# Designing a minibinder against a DUF1318 domain-containing protein

Target, a DUF1318 domain-containing protein from Nitrosomonadales: MKNVVRYGLPLLVVIAIGAYWYDINSESEVSPTRTLLDHMGDECELIAEKAALKLPEALPFQKMEKIARKLRVLETCMNDRGFVENPAWVKYAQPIAQKVAAQSKISENEAYETFRRQKMIEFSSAKEGPMYWIPAKSQANN

Starting binder: SERHKAIAALAKELFNLEVYLMRKIIAEDTAELASEKDPKRRAELRREIESDTIALKGHQAAFAVVHAAMQQHIGEEDEREERRRERFLGL

The predicted pose of the binder on its target:
């Protein structure tokens, strides 16, 4: 009993630590789809920011127009690189938008679009629900 | 990211269990030493208590460093996404 605690438990802790660092190293050589999504997302973000750089943002409507421009450029760029809106994400977002609209006393469309804008810029780390961007063929067939 | 967090949580739980059980062993051996009369057995108990105490302190120091590195890595991923939202959406 005592030797299991003295040597067995520390060994298990070391194994768990090793598994963590091994998983990190594997993630740096991560699945091509996820690495590609993250890379393309970063590139498309830069392109979108440059496309809107000279637009004014002194007034609230100007800030919204600048964001809208950036998101249109981002979406076009992502589509050009083989990524599309995930239909599963759209279904996932519907009840969330309905709940937020009721709680915040705004239209469902406004709630949905606000939520969508936040998720369009997630390329590598979705904490809840499906990813917004998927490869054009990967989810349809599998 | 979720996989990293699960593995880090497992490591923390296992280490907490190690600390808990090692402290119990040290306490049991200390109590036994208090009532032991045989000089040979007393010397053995002293060696075991000293070895276990040194090992526990070393493991706690090492795990604190490793755990902090795990949490920093997890936090850096979250901060990157938060900065992107602020920069791109003004949130």
């Amino acid at each position: 009993m005592k030797n299991v605690v003295r040597y067995g438990l520390p060994l298990l802790v070391v194994i768990a630590i090793g598994a963590y660092w091994y998983d990190i190293n594997s993630e740096s050589e991560v699945s091509p789809t996820r690495t590609l999504l993250d890379h393309m997302g970063d590139e498309c973000e830069l392109i979108a920011e440059k496309a809107a750089l000279k637009l004014p943002e002194a007034l609230p409507f100007q800030k919204m127009e600048k964001i809208a421009r950036k998101l249109r450029v981002l979406e076009t760029c992502m589509n050009d690189r083989g990524f599309v809106e995930n239909p599963a994400w759209v279904k996932y977002a519907q009840p969330i938008a309905q709940k937020v609209a009721a709680q915040s006393k705004i239209s469902e469309n406004e709630a949905y679009e606000t939520f969508r804008r936040q998720k369009m810029i997630e390329f590598s780390s979705a904490k809840e629900g499906p990813m917004y961007w998927i490869p054009a063929k990967s989810q349809a067939n599998n | 990211s979720e996989r990293h967090k699960a593995i880090a949580a497992l490591a923390k739980e296992l280490f907490n269990l190690e600390v808990y059980l090692m402290r119990k062993i040290i306490a049991e051996d200390t109590a036994e030493l208090a009532s032991e009369k045989d000089p040979k057995r007393r010397a053995e108990l002293r060696r075991e208590i000293e070895s276990d105490t040194i090992a526990l302190k070393g493991h706690q120091a090492a795990f604190a460093v490793v755990h902090a590195a795990m949490q920093q890595h997890i936090g850096e991923e979250d901060e990157r996404e938060e900065r992107r939202r602020e920069r791109f959406l003004g949130l």

All structures and binding effects described here were predicted by computation, not measured in a laboratory.

## Design 1

With the starting binder as the reference, His4 was mutated to Asn, Met70 to Tyr and Phe88 to Ile. His4, in the first helix, had touched target Tyr20 and Ile24. In the second helix, Met70 had met target Ile17 and Tyr20, while Phe88 lay among target Glu45, Ala48, Glu49, Lys70, Leu71, Leu74 and Ile121.

The modelled interaction got weaker. Asn4 only grazed the target, Tyr70 lost target Ile17, and Ile88 covered less surface. Thinner packing was the likely cause.

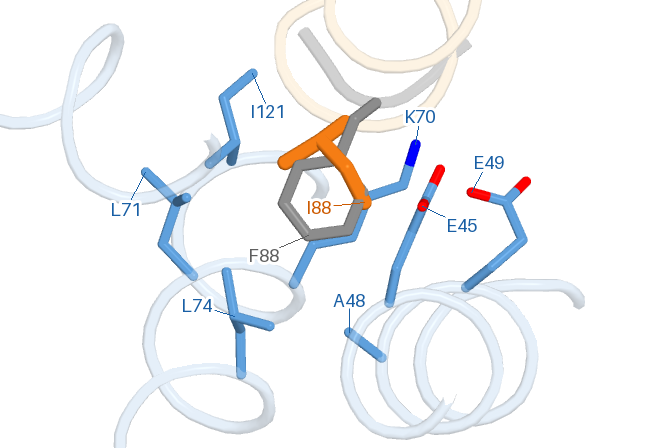
Phe88 to Ile near target Lys70, Leu71 and Ile121, with the old side chain gray, the new one orange and target residues blue. Here and below, any dashes link polar atoms that lie close in one sampled model; the text goes by what most predictions agree on, which may be fewer bonds.

## Design 2

Leu17 was changed to Phe, Glu18 to Leu and Asp52 to Gln. The first two, in the first helix, had rested on target Leu9, with Glu18 also reaching Pro10. Asp52, in the second, had formed a salt bridge with target Arg6.

Predicted binding was far worse, and no reliable complex emerged. Removing acidic groups near the target's basic N-terminal end may have contributed.

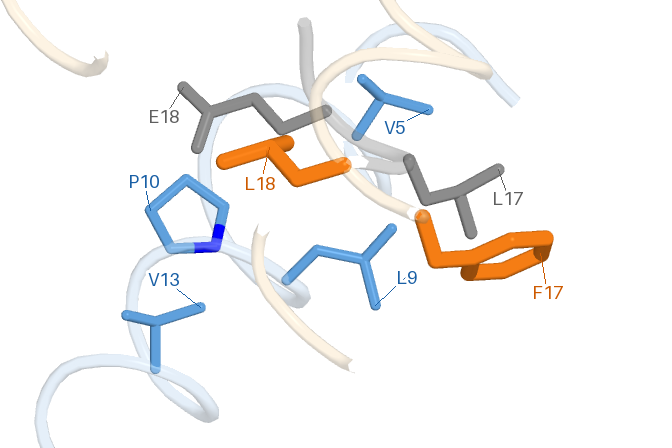
Leu17 to Phe and Glu18 to Leu, near target Leu9 and Pro10.

## Design 3

Asp29, a first-helix partner of the charged target Lys2 and Arg6, became Asn. His73, which hydrogen-bonded to target Tyr20 and touched Ile24 from the second helix, became Gln.

The modelled interaction got stronger, making this the new reference. Asn29 traded its salt bridges for a hydrogen bond to target Lys2. Gln73 kept the histidine's contacts and added target Trp21, perhaps because a flexible amide fitted better between the aromatic rings.

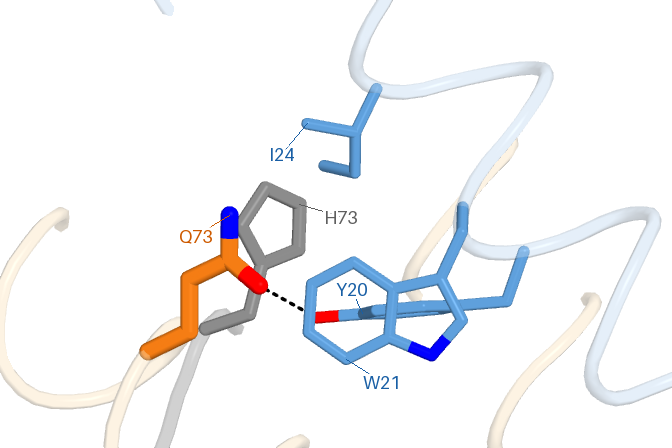
His73 to Gln beside target Tyr20, Trp21 and Ile24.

## Design 4

The mutations were Leu17 to Phe, Glu48 to Gln and Glu82 to Asp. Leu17 had touched target Leu9. In the second helix, Glu48 had paired with target Arg6, and Glu82 had no steady partner.

This design was predicted to bind worse. Phe17 still met target Leu9 and Asp82 remained free, but Gln48 offered target Arg6 only a hydrogen bond. Lost charge attraction was one plausible cause.

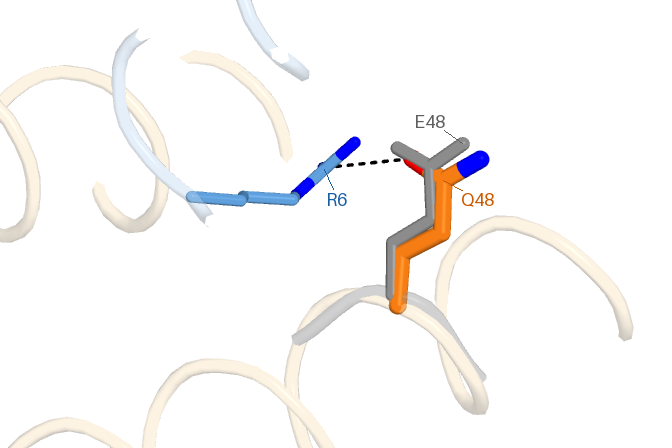
Glu48 to Gln beside target Arg6.

## Design 5

Asn29 was replaced by Lys, Glu81 by Ser and Phe88 by Leu. Asn29 had hydrogen-bonded to target Lys2, Glu81 in the second helix had brushed target Ser125, and Phe88 had filled the site around target Lys70 and Ile121.

The modelled interaction became much weaker, leaving no trustworthy binding arrangement. Lys29 may have been repelled by target Lys2 and Arg6, although its effect was not isolated.

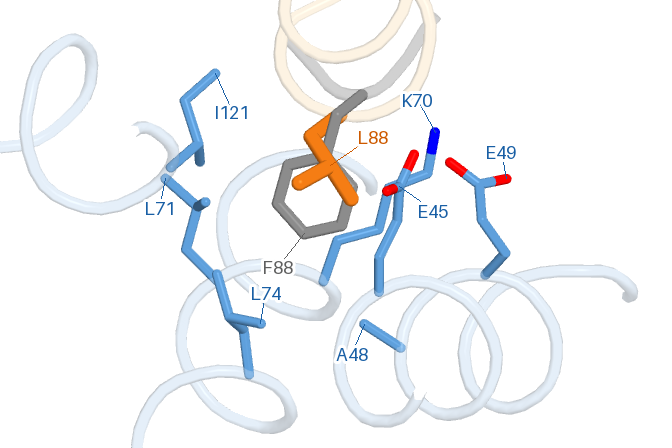
Phe88 to Leu among target Glu45, Lys70, Leu71 and Ile121.

## Design 6

Ile25, in the first helix against target Lys2 and Val5, was mutated to Leu. Phe63, in the second against target Val13 and Ile17, was mutated to Trp.

Predicted binding hardly changed, so the reference stood. Trp63 kept the same partners, and Leu25 exchanged target Val5 for Arg6. Binder Glu48 gained a salt bridge to target Lys2, while Asn29 and Gln73 lost their hydrogen bonds. Gains and losses may have cancelled.

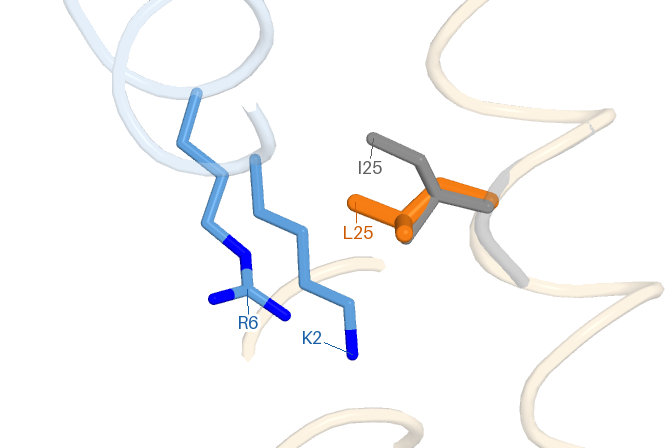
Ile25 to Leu beside target Lys2 and Arg6.

## Design 7

Asn29, the partner of target Lys2, was returned to Asp. Val66, on target Ile17 in the second helix, became Ile.

The modelled interaction stayed about the same, and neither mutation was kept. Asp29 regained a salt bridge to target Lys2, and Ile66 still touched target Ile17. The apparent indifference at position 29 hinted that Gln73 had mattered more in Design 3.

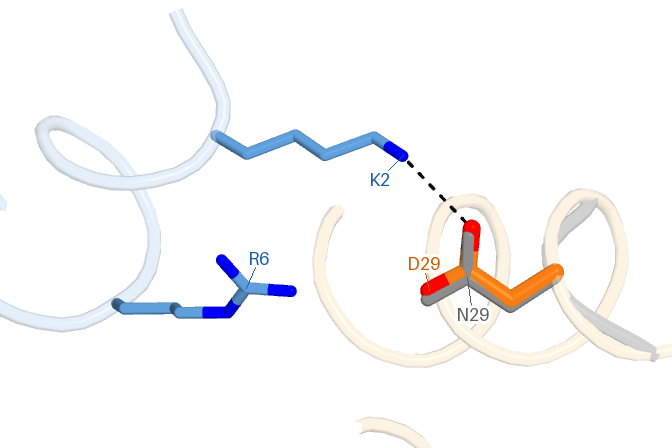
Asn29 to Asp near target Lys2 and Arg6.

## Design 8

Ile7 was changed to Phe, Ile25 to Gln and Met70 to Lys. Ile7, in the first helix, had lain against target Ala19 and Tyr20, Ile25 against target Lys2 and Val5, and Met70 against target Ile17 and Tyr20.

The design was predicted to bind far worse, and could not be placed with confidence. Phe7 may have crowded the interface, while Gln25 and Lys70 put polar groups where nonpolar packing had been.

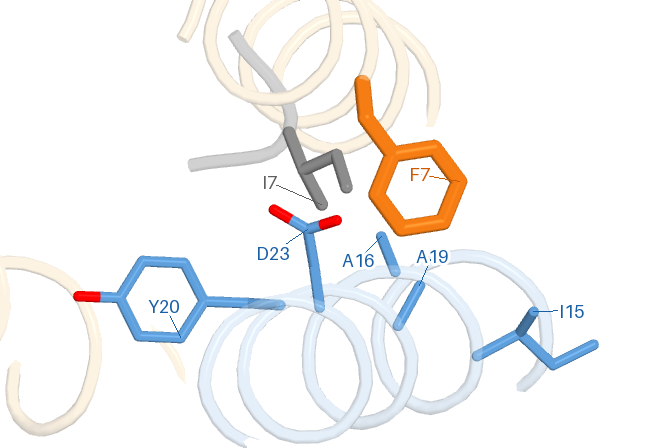
Ile7 to Phe near target Ala19, Tyr20 and Asp23.

## Design 9

Glu2 became Leu, Leu17 became Gln and Phe88 became Lys. Glu2, in the N-terminal loop, had touched target Ala126 and Lys127. Leu17 had covered target Leu9, and Phe88 the site containing target Leu71 and Ile121.

The modelled interaction weakened and the binder shifted. Leu2 and Lys88 found no steady partners, and Gln17 scarcely reached target Leu9. Polar side chains probably suited the nonpolar surfaces opposite positions 17 and 88 poorly.

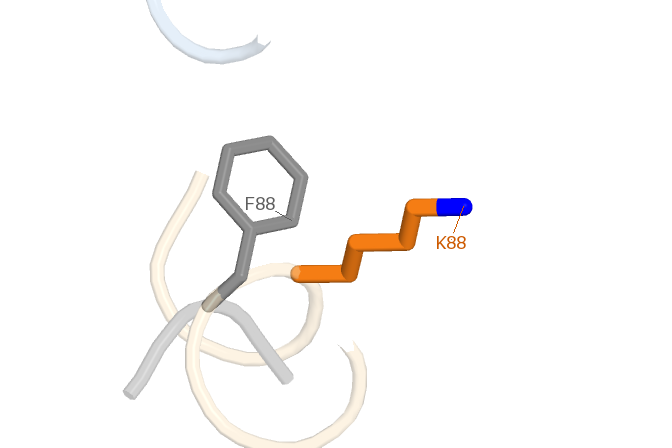
Phe88 to Lys, with no target residue close enough to draw.

## Design 10

Ile25 was mutated to Leu, Phe88 to Leu and Leu91 to Gln. Ile25 had touched target Lys2 and Val5, Phe88 the broad site around target Ile121, and Leu91, in the C-terminal loop, target Gln118.

Predicted binding improved, and this design became the reference. Gln91 hydrogen-bonded to target Gln118, a natural match of amides. Leu88 covered less than Phe but held target Glu45, Lys70 and Ile121. Leu25 again met target Arg6, and binder Glu48 again paired with target Lys2. Since Leu25 had brought no evident gain in Design 6, the C-terminal mutations were likelier contributors. Leu88 alone probably did not explain Design 5.

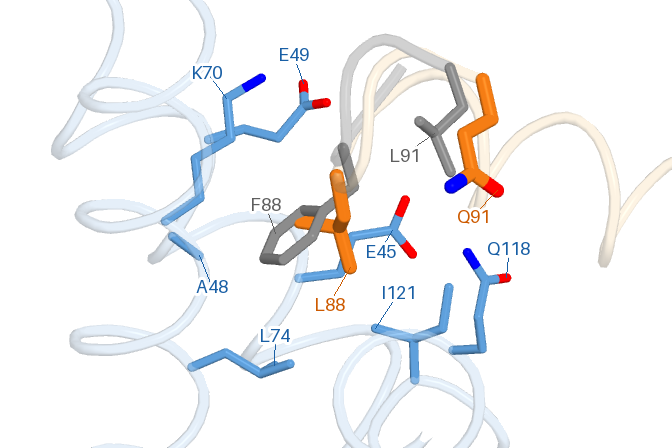
Phe88 to Leu and Leu91 to Gln, near target Lys70, Gln118 and Ile121.

## Design 11

In the second helix, Glu48 became Gly, Arg80 became Val and Arg87 became Lys. Glu48 had formed salt bridges with target Lys2 and Arg6, and Arg80 with target Asp38. Arg87 had a backbone hydrogen bond with target Lys70.

The modelled interaction got weaker. Lys87 preserved that bond, but Gly48 and Val80 made no steady contact. The missing charge pairs probably mattered, and glycine may also have loosened the helix.

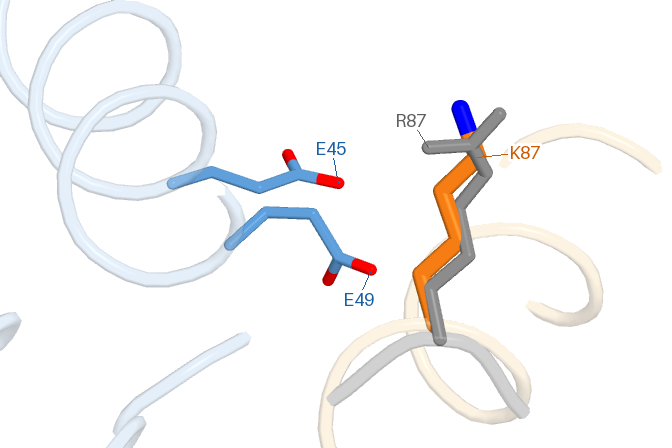
Arg87 to Lys near target Glu45 and Glu49.

## Design 12

Ser1 was replaced by Thr, Ala11 by Phe and Leu14 by Thr. The terminal Ser1 had skimmed target Ser125 and Ala126. In the first helix, Ala11 had just reached target Ala16, and Leu14 had rested on target Leu12.

Predicted binding fell sharply, with no dependable complex. Phe11 may have been too bulky for the gap between helices, and Thr14 too small and polar to cover the target's leucine.

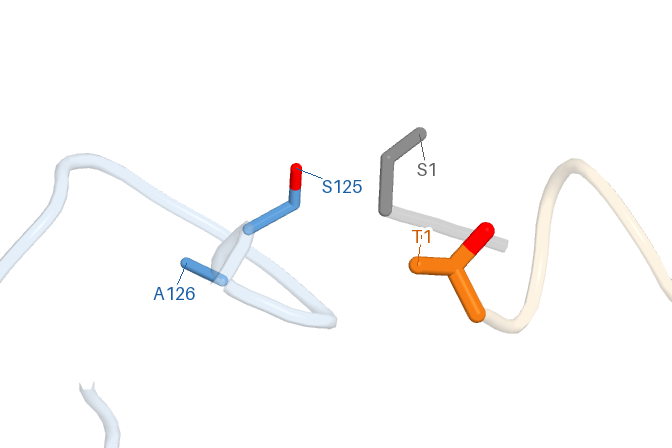
Ser1 to Thr near target Ser125 and Ala126.

## Design 13

Ala55 was changed to Thr, Phe63 to Trp and Glu82 to Ala, all in the second helix. Only Phe63 had steady partners, target Val13 and Ile17.

The design was predicted to bind better and became the reference. Trp63 touched the same residues, while Thr55 and Ala82 made no lasting contact. The contacts did not explain the gain, and Trp63 had shown no evident benefit in Design 6.

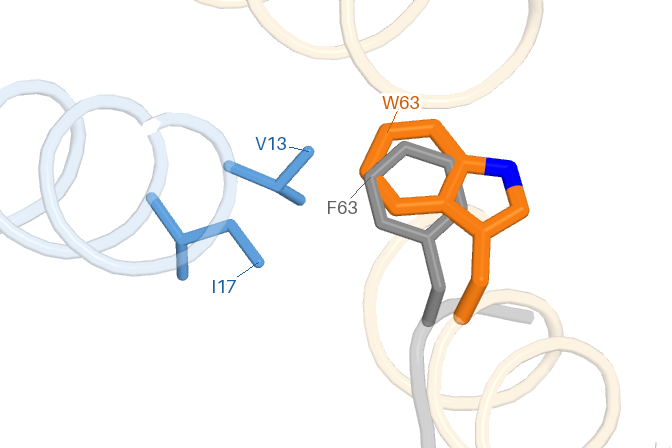
Phe63 to Trp against target Val13 and Ile17.

## Design 14

Lys12, in the first helix, became Leu, and Lys57, in the second, became Glu. Neither had steadily touched the target.

The modelled interaction was essentially unchanged, and the reference was retained. The new residues also lacked partners, which probably explained the tolerance.

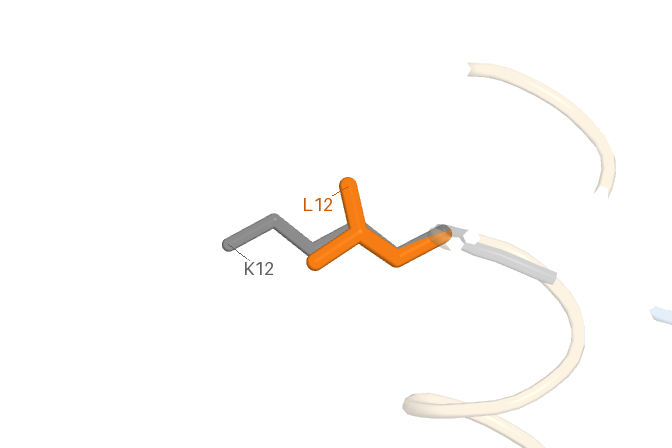
Lys12 to Leu, with no target residue close enough to draw.

## Design 15

Leu21 was mutated to Ile, Met70 to Val and Arg84 to Asp. Leu21, in the first helix, had touched target Val5 and Leu9, and Met70 target Ile17 and Tyr20. Arg84, in the second, had formed salt bridges with target Asp42 and Glu45 and a hydrogen bond to the backbone of target Ile121.

Predicted binding was far worse, and the binder's position became uncertain. Asp84 would have faced like charges, a likely penalty, though the two β-branched replacements may also have disturbed packing.

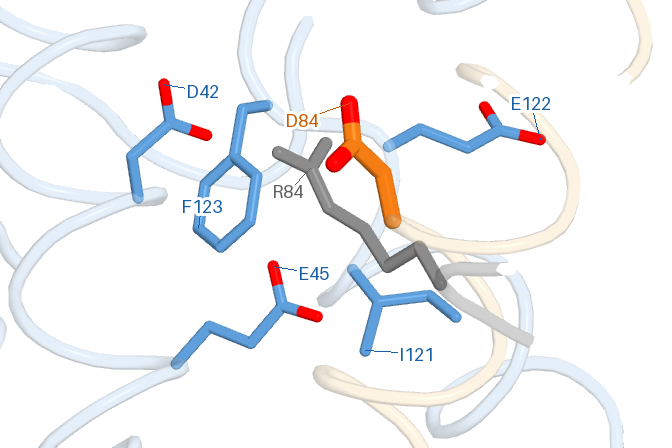
Arg84 to Asp near target Asp42, Glu45 and Ile121.

## Design 16

Lys12 became Leu, Glu50 became Ala and Val66 became Pro. Lys12 and the second-helix Glu50 had no steady partners, whereas Val66 had touched target Ile17.

The modelled interaction held about level, so the reference remained. Pro66 still met target Ile17, although binder Met70 no longer did. Proline usually strains a helix, so this tolerance deserved caution.

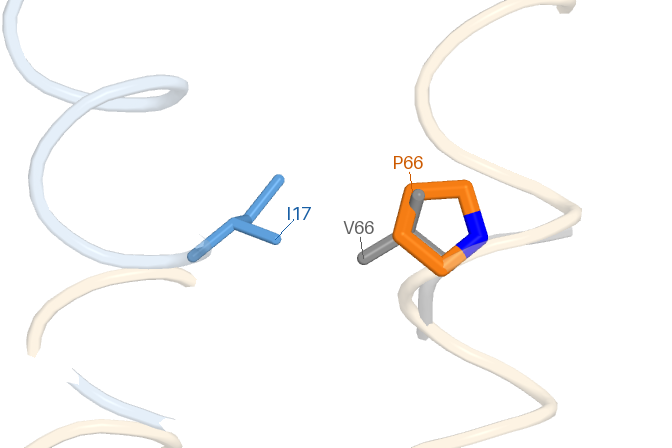
Val66 to Pro beside target Ile17.

## Design 17

Ile74, which grazed target Tyr20 from the second helix, was changed to Arg. Gln91, hydrogen-bonded to target Gln118, was also changed to Arg.

The modelled interaction got much weaker. Neither arginine found a steady partner, and binder Arg85 also lost its hydrogen bond to target Gln118. Disruption around that glutamine may have contributed, but Arg74 could not be excluded.

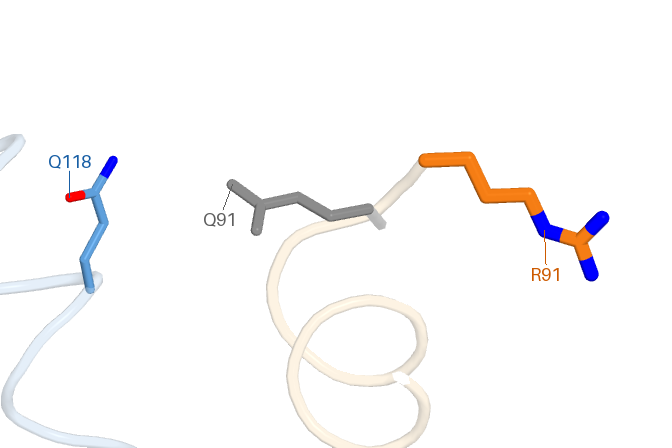
Gln91 to Arg near target Gln118.

## What the predictions favored

Design 13 was the best overall and was predicted to bind far better than the starting binder. It carried Leu25, Asn29, Thr55, Trp63, Gln73, Ala82, Leu88 and Gln91.

Final binder: SERHKAIAALAKELFNLEVYLMRKLIAENTAELASEKDPKRRAELRREIESDTITLKGHQAAWAVVHAAMQQQIGEEDEREARRRERLLGQ

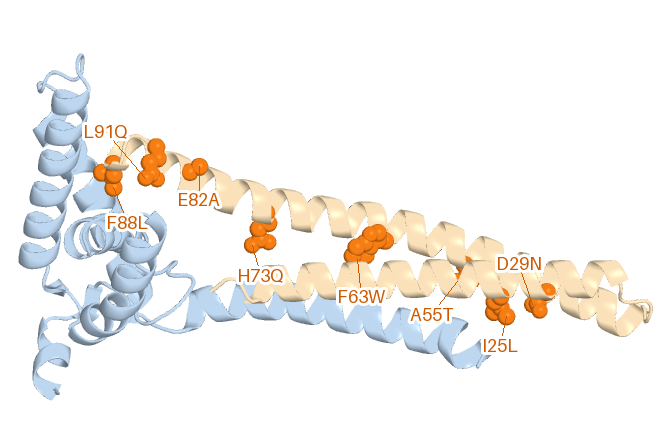
The final complex, with the target pale blue, the binder pale orange and side chains that differ from the start as orange spheres.

Along the target's N-terminal helix, from Val5 to Tyr20, the predictions favored nonpolar packing from binder Ile7, Leu14, Phe15, Leu17, Leu21, Met22 and Met70, with an aromatic ring at 63 and a small residue at 11. Gln73 suited the edge near target Ile24.

Charged patches favored opposite charges: binder Glu48 and Asp52 at target Lys2 and Arg6, and binder Arg84, Arg85 and Arg87 at target Asp42, Glu45 and Glu122. Around target Ile121, the preferred arrangement had nonpolar Leu88 and Leu89, with Gln91 hydrogen-bonding to target Gln118.

Because mutations came in groups, the warnings applied to combinations. The predictions disfavored designs that removed the charge at binder position 48, placed like charges opposite the target at 29 or 84, added bulk at 7 or 11, put polar residues at 14, 17, 25 or 88, or replaced Met70.